# Minibinder mutations against Nematocyst expressed protein 6

The target was the Peptidase M12A domain of Nematocyst expressed protein 6.

Target sequence: RAALRDRYLWPQGKIPYTFSDDIDQAGRELAERAMNHWMSRTCLRFSPRRREHAYIEFQYDGRCRARVGYTGEARQKVSIGSALDPCPLGSVIHELGHGIGFFHEHSRPDRDEYVNINVNNMREGAESNFRKDNGYFVDSRGQDYDYGSIMHYSKYQGNNAFNAVVMEPIQRGAEIGQRDGLSAGDIRQTNLMYKCN

Starting binder: MSKKDGKRKSNDREPISPEEYLENYLDLMISFLKLDIKYFIDFIEKNKDVGSPEWIKKFKQHMEKIAEALMAIKDTLIEMEESQ

Modelled complex:
């Protein structure tokens, strides 16, 4: 279950946003492209913050990261790299996926039916990144495991050597780690979470 | 993604340290438990026949103590980060 339960989702699928002072025009356009990617495929609505108490804030901090789900707090950070080294579009779409309520796909409780993890090829200290989701917070709503999810790790993430494979799909021919955009499974899951019609 | 995308600019390829994982997990737990406390208080206020007025008052006091404890945990996370 890679998806948060209803109570931890943005109310009505409405996500107010701001930009920190250091986000330049290119950063605003990058964030807007990622938000439009979600809005054109789901009923989620990102809008510039007016007076809302809870909202996300795009920032540069040199990393691509975001909090998972709705915190109810002001300035919930979405980091999109730096002005000189911005996150790729697919990575920003991925980070908004966290903000919307997705964990990583490989952290699903049923993931061992779908991937093999080779701990011998894993970098020391990376083990926690392969822990399964806490069932208290998540509900897959009956959706199957999705190798093509934008929320899925690649074969190499967490490796201890160049080209060492940490994670391999069990299903022959399946590919993981794509960052081209939302998969059909990502869209279906989002529509179930936010009750899109 | 092709192997031509060897080094990506995003940190979604790089696993985080055990310390950062713990910080993220605790911060997530604190935020969601605070939401659950709010939702529970809302439920009690909308359902006046849940218990006696004295019981409701006592229960709200316990919820406030839990909220204080969550803030203390958050302060501890800040201290841990500053010691890094």
């Amino acid at each position: 279950r890679a998806a948060l339960r209803d109570r931890y989702l943005w109310p009505q699928g409405k996500i107010p946003y701001t930009f920190s002072d250091d986000i330049d025009q290119a950063g605003r356009e990058l964030a807007e492209r990622a938000m439009n990617h979600w809005m054109s495929r789901t009923c989620l609505r990102f809008s510039p913050r007016r007076r809302e108490h809870a909202y996300i804030e795009f920032q540069y901090d040199g990393r691509c990261r975001a909090r998972v789900g709705y915190t109810g707090e002001a300035r919930q950070k979405v980091s999109i790299g730096s002005a000189l080294d911005p996150c790729p579009l697919g990575s920003v779409i991925h980070e908004l996926g966290h903000g919307i309520g997705f964990f990583h796909e490989h952290s699903r409780p049923d993931r061992d039916e779908y991937v093999n993890i080779n701990v011998n090829n894993m970098r020391e200290g990376a083990e926690s990144n392969f822990r399964k989701d806490n069932g208290y917070f998540v509900d897959s709503r009956g959706q199957d495991y999705d190798y093509g999810s934008i929320m899925h790790y690649s074969k190499y993430q967490g490796n201890n050597a160049f080209n060492a494979v940490v994670m391999e799909p069990i299903q022959r021919g399946a590919e993981i780690g794509q960052r081209d955009g939302l998969s059909a499974g990502d869209i279906r899951q989002t529509n179930l979470m936010y009750k899109c019609n | 993604m092709s192997k031509k995308d060897g080094k990506r600019k995003s940190n979604d390829r790089e696993p985080i340290s055990p310390e950062e994982y713990l910080e993220n997990y605790l911060d997530l737990m604190i935020s969601f438990l605070k939401l659950d406390i709010k939702y529970f208080i809302d439920f009690i206020e909308k359902n006046k026949d849940v218990g006696s007025p004295e019981w409701i008052k006592k229960f709200k006091q316990h919820m406030e103590k839990i909220a204080e404890a969550l803030m203390a945990i958050k302060d501890t996370l800040i201290e841990m980060e500053e010691s890094q």

All structures and binding outcomes below were computed by a model, and none was measured.

## R13S and P15H

The first mutant changed R to S at position 13 and P to H at position 15. Both loop residues had touched target Q157, and P15 also lay against target A126, N129 and G158. Predicted affinity fell slightly, so the starting design remained the current lead. S13 hydrogen-bonded to target C64 and H15 to target R123, but the binder shifted and lost hydrogen bonds to target N129 and N134, perhaps outweighing those gains.

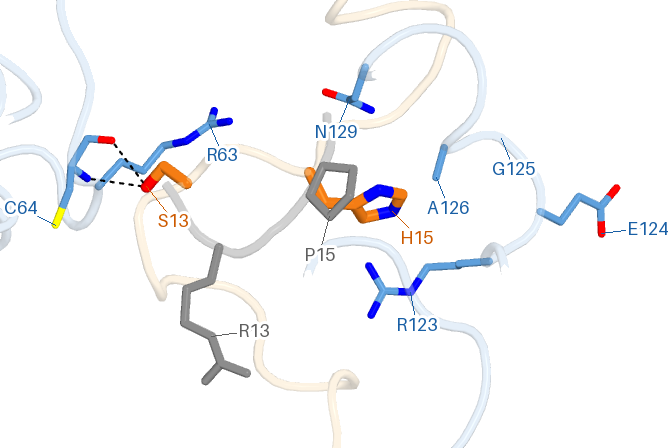
R13S and P15H near target C64, R123 and A126, with old side chains gray, new ones orange and target residues blue. The close-ups each come from a single predicted structure, whose polar contacts are dashed; the text goes by what most predictions agree on, which may be fewer bonds.

## K7L and K9L

K went to L at positions 7 and 9. In the binder's loop, K7 had no stable partner, while K9 formed a salt bridge with target D85. The pair was predicted to be neutral and was not kept. L7 reached target F162 and L9 came free, suggesting that the bridge was dispensable or its loss offset.

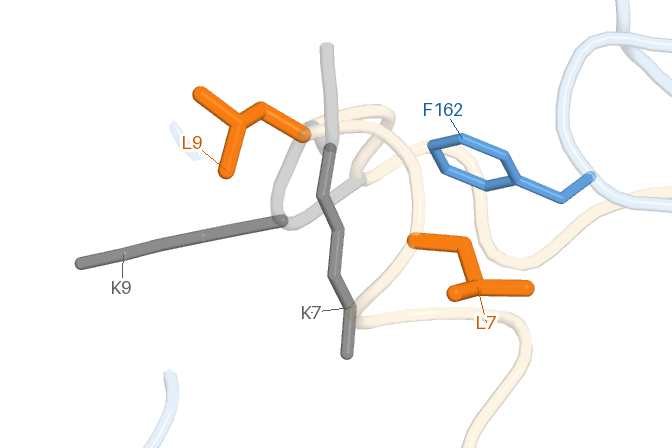
K7L and K9L with target F162, the old binder overlaid on the new pose.

## S31K

S became K at position 31 in helix 1, where the serine had hydrogen-bonded to target R67 and touched target T71. This mutant was predicted to bind worse. K31 paired with target E73, but binder K34 lost its own bridge to that residue and the binder shifted. Replacing a hydrogen bond to R67 with a nearby positive charge probably caused the decline.

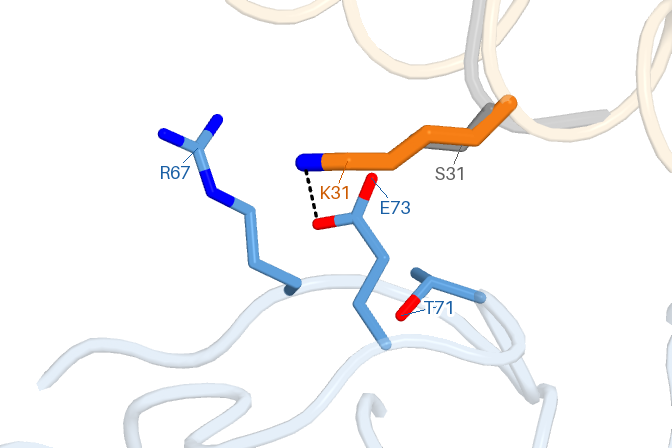
S31K beside target R67, T71 and E73.

## R8S and S31I

This mutant combined R to S at position 8, which had no lasting contact, with S to I at position 31, beside target R67 and T71. Predicted affinity fell sharply. The model could not place the binder reliably, leaving no contacts to interpret. Loss of the hydroxyl at 31 was a plausible cause, though not an isolated one.

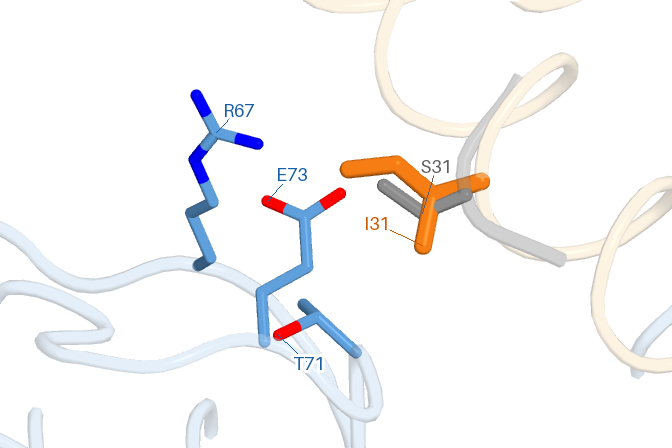
S31I with target R67, T71 and E73.

## N11W, I16H and D36W

The mutations were N to W at position 11, I to H at position 16 and D to W at position 36. N11 had been free, the I16 backbone bonded to target N129, and D36 engaged target R7, Y8 and Y136. By the model, binding became far less likely. No dependable binding arrangement emerged. Tryptophan cannot reproduce the salt bridge of D36, but any of the three changes could have contributed.

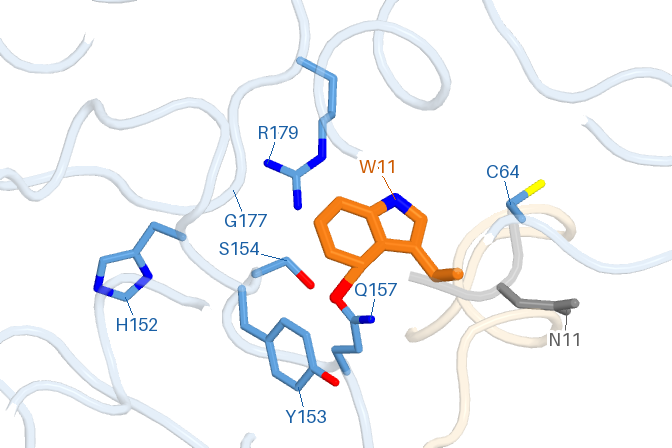
N11W near target C64, Y153, Q157 and R179.

## M29S

M was changed to S at position 29, where helix 1 rested on target F137. Predicted affinity rose greatly, and this mutant became the current lead. S29 still touched F137, while helix 2 gained contacts from K65 to target R7 and from M71 and A72 to target Y136. The smaller side chain probably made room for the second helix to settle against the target.

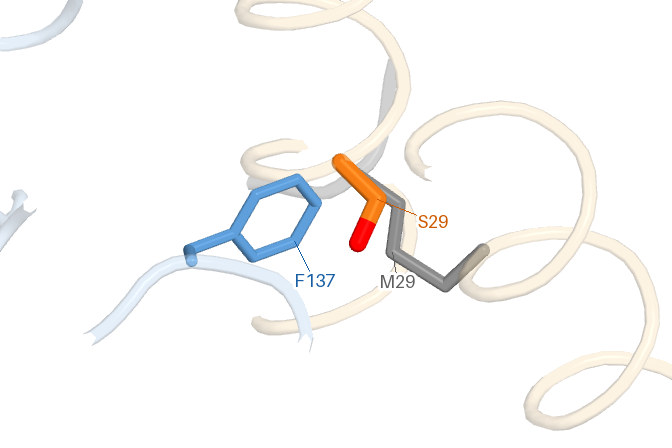
M29S against target F137.

## N11L and E20L

N became L at position 11, and E became L at position 20. N11 had touched target S91 and R179, and E20 had bridged target R63 and R65. The combination was predicted to be strongly deleterious. L11 kept its neighbours, but L20 only grazed the arginines, and the shifted binder lost helix 2 contacts. Removing the acid from a basic patch was the likelier cause.

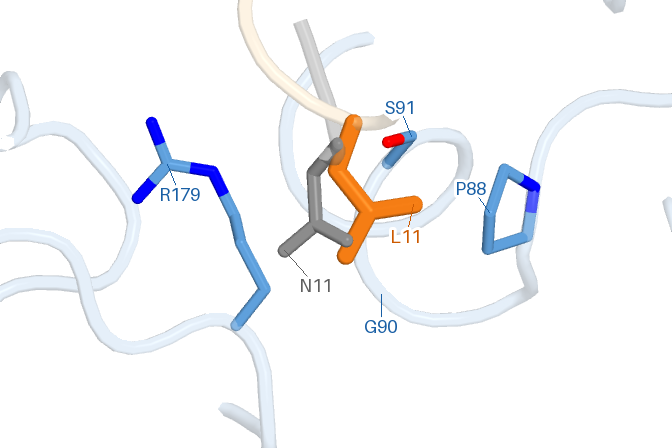
N11L among target P88, G90, S91 and R179.

## M1Y, P18T and A72L

Here M went to Y at position 1, P to T at position 18 and A to L at position 72. M1 had been unengaged, P18 touched target G125, and A72 met target Y136 and F137. Predicted affinity hardly moved, and the current lead stayed. Y1 found target F162, T18 hydrogen-bonded to target S128, and L72 kept both aromatic neighbours. Losses along helix 1 may have cancelled the gains.

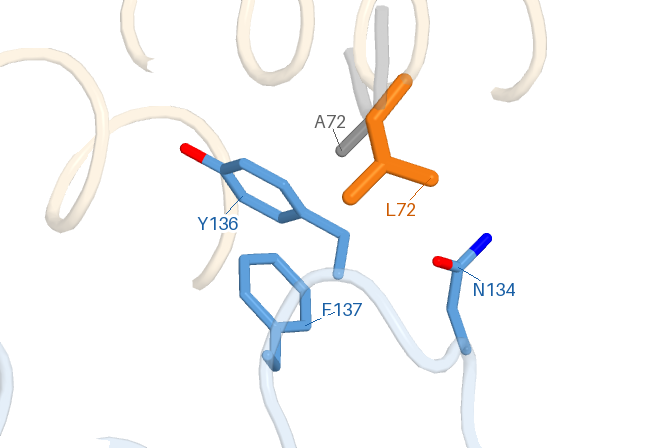
A72L near target N134, Y136 and F137.

## K9L and E68T

The mutations were K to L at position 9 and E to T at position 68. In the current lead, K9 had no regular partner, and E68 only brushed target R5 and Y136. The mutant was predicted to bind slightly better and was carried forward. L9 lay against target Q157 and T68 against target Y136, and either added contact could explain the small gain.

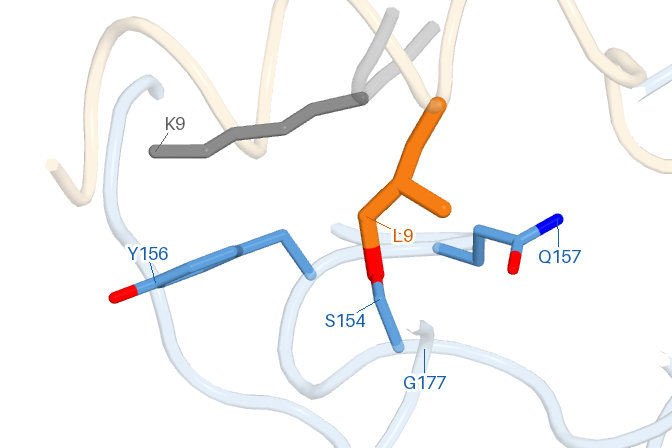
K9L near target Y156 and Q157, the old binder overlaid on the new pose.

## K7L

K was changed to L at position 7, a loop site with no persistent target contact. The mutation was predicted to be neutral and was set aside. L7 also found no partner, consistent with a position that contributed little.

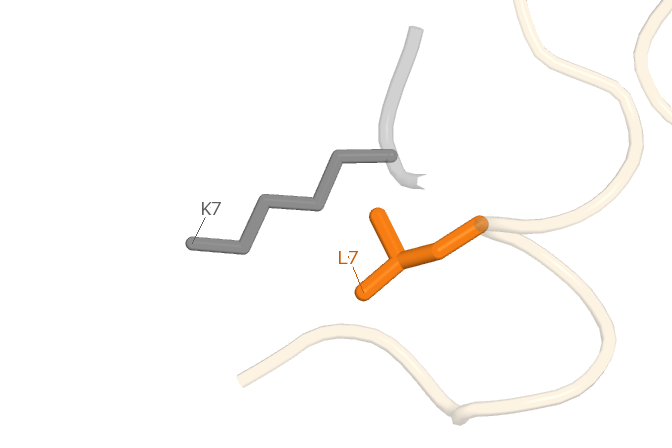
K7L, the old binder overlaid on the new pose, with no target residue near enough to draw.

## R13Q, P18L and F32I

R became Q at position 13, P became L at position 18, and F became I at position 32. R13 had touched target C64 and R65, P18 target G125, and F32 target L4, Y8 and F137. Predicted binding was about the same, leaving the current lead in place. Q13 bonded to target Q157 and G177, L18 made only glancing contacts, and I32 lost target L4. New loop contacts may have compensated for reduced helix packing.

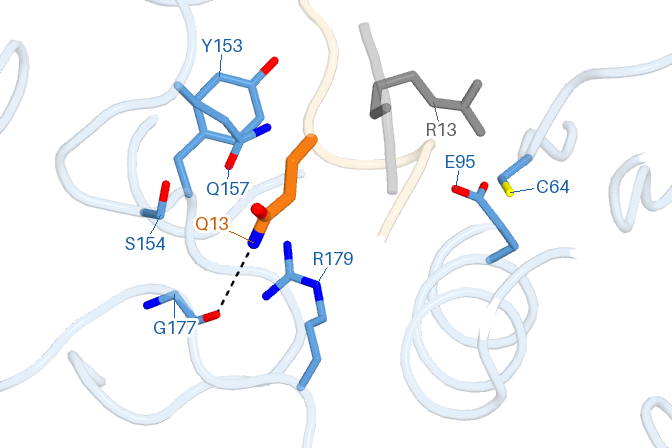
R13Q near target C64, Q157 and G177.

## R13N, I16L and F32L

This mutant changed R to N at position 13, I to L at position 16 and F to L at position 32. On the target, R13 had met C64 and R65, I16 had bonded to N129, and F32 had covered L4, Y8 and F137. Predicted affinity fell. N13 bonded to target C64, L16 kept the backbone bond, and L32 lost target L4. Binder E20 also lost target R65. The preceding neutral mutant shared both losses, so the contacts did not clearly explain the difference.

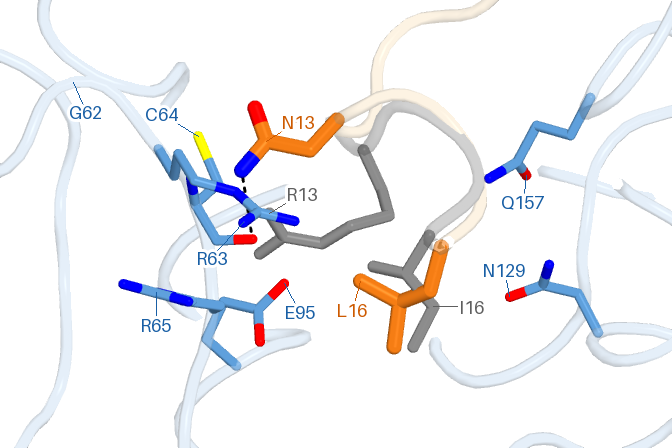
R13N and I16L with target R63, C64, R65 and N129.

## R8K, S29M and S31K

R went to K at position 8, S back to M at position 29, and S to K at position 31. R8 had been free, S29 touched target F137, and S31 bonded to target R67. The mutant was predicted to bind far worse. K8 and K31 sat near like charges, target R123 and R67 respectively, and M29 lay against target N134 and F137. This agreed with the single mutants, which favored serine at both 29 and 31.

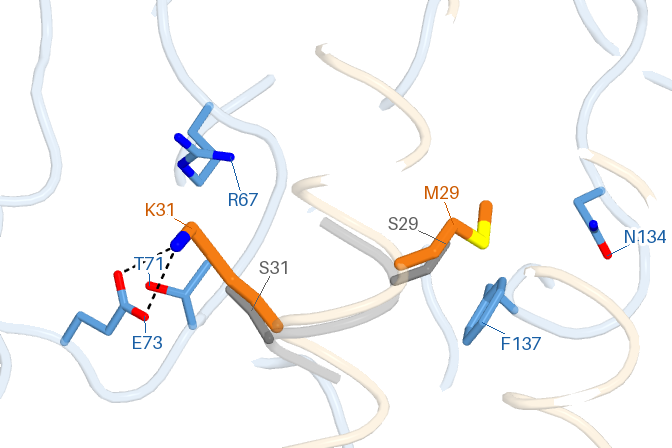
S29M and S31K with target R67, E73, N134 and F137.

## D36I and D75F

D became I at position 36 and F at position 75. D36 had held target R7 and Y8, while D75 hydrogen-bonded to target Y136. Predicted affinity dropped steeply. The binder adopted a different pose, with F75 on Y136 and I36 disengaged. D36 may therefore have been an anchor, although it was never changed alone.

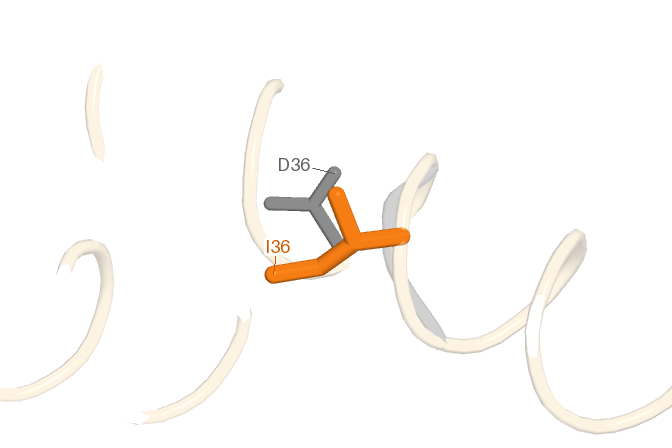
D36I, the old binder overlaid on the new pose, with no target residue in drawing range.

## N11L, R13A and Y39F

The mutations were N to L at position 11, R to A at position 13 and Y to F at position 39. N11 had skimmed target C64 and P88, R13 touched target C64 and R65, and Y39 hydrogen-bonded to the backbone of target R7. By the model, this mutant was probably less likely to bind. L11 remained peripheral, the A13 backbone bonded to target Q157, and F39 still lay on R7. The missing tyrosine hydroxyl may have mattered.

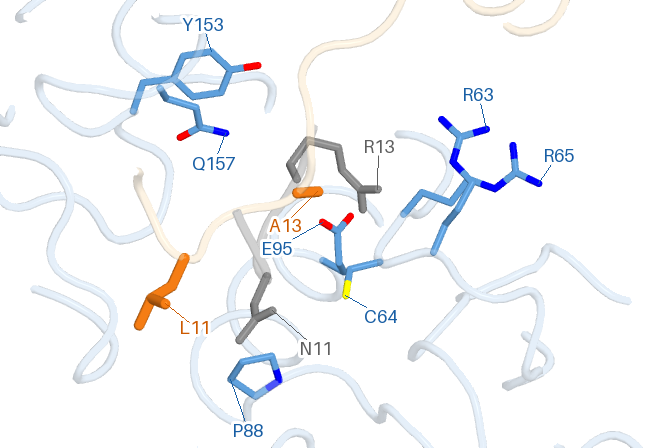
N11L and R13A near target C64, R65, P88 and Q157.

## K7L, R8I and K65N

K went to L at position 7, R to I at position 8 and K to N at position 65. Neither loop residue had a stable partner, while K65 lay against the positively charged target R7. The set was predicted to be beneficial and became the current lead. L7 and I8 stayed free, and N65 hydrogen-bonded to R7. Relief of charge repulsion was a likely reason, but no mutant isolated it.

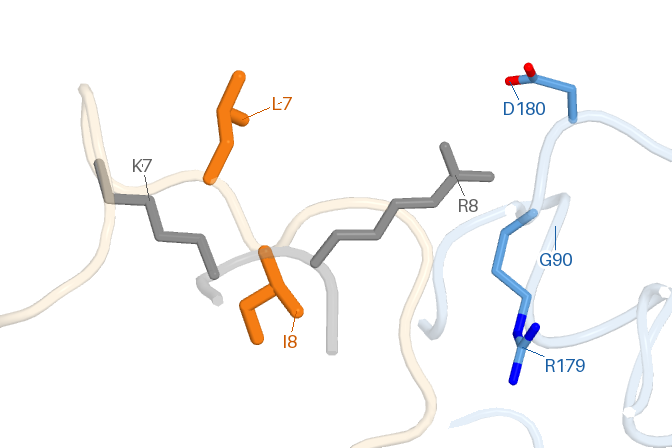
K7L and R8I with target G90, R179 and D180.

## S31A, F32L and M71E

S became A at position 31, F became L at position 32, and M became E at position 71. S31 had bonded to target R67 and E73, F32 touched target L4, Y8 and F137, and M71 met target Y136. Predicted affinity fell, and the current lead was retained. A31 lost both hydrogen bonds, L32 lost target L4, and E71 put a charge against Y136. Each could have contributed.

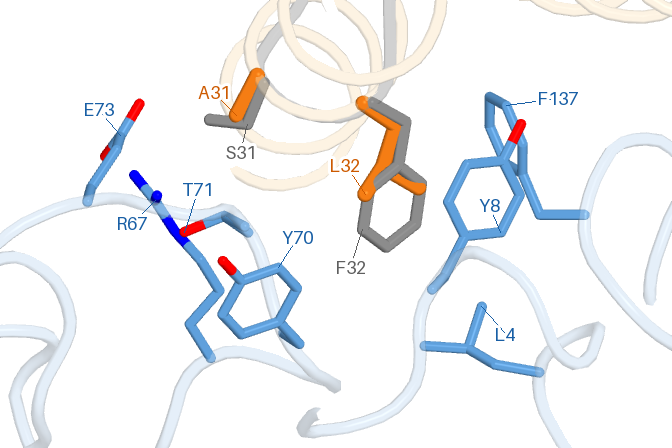
S31A and F32L with target L4, Y8, R67, E73 and F137.

## The best design and what the predictions favor

The best design carried K7L, R8I, K9L, M29S, K65N and E68T. It was predicted to bind far better than the start, with a confidently modelled interface.

Its sequence: MSKKDGLILSNDREPISPEEYLENYLDLSISFLKLDIKYFIDFIEKNKDVGSPEWIKKFKQHMENIATALMAIKDTLIEMEESQ

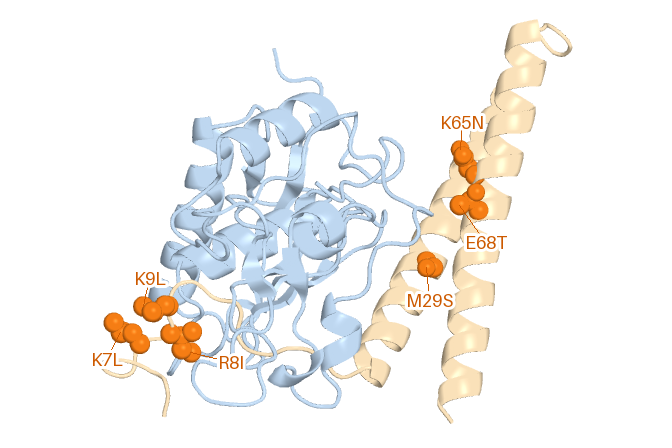
The whole final complex, with the target pale blue, the binder pale orange and side chains that differ from the start as orange spheres.

The predictions favored an interface carried by helix 1, with acids at binder positions 20 and 36 facing target R63/R65 and R7. They preferred a small serine at 29, beside target F137, and a serine hydroxyl at 31, between target R67 and E73. Binder L28, F32 and L35 supplied hydrophobic packing, though isoleucine at 32 was tolerated in one combination, and tyrosine was probably preferable at 39.

On helix 2, the favored design had a neutral hydrogen-bonding residue at 65 and uncharged side chains at 68, 71 and 72 around target Y136. The N-terminal loop made variable contacts and gave less guidance. The clearest things to avoid were methionine at 29 and lysine at 31. Combined mutants also argued against hydrophobic replacements at 20, 31 and 36.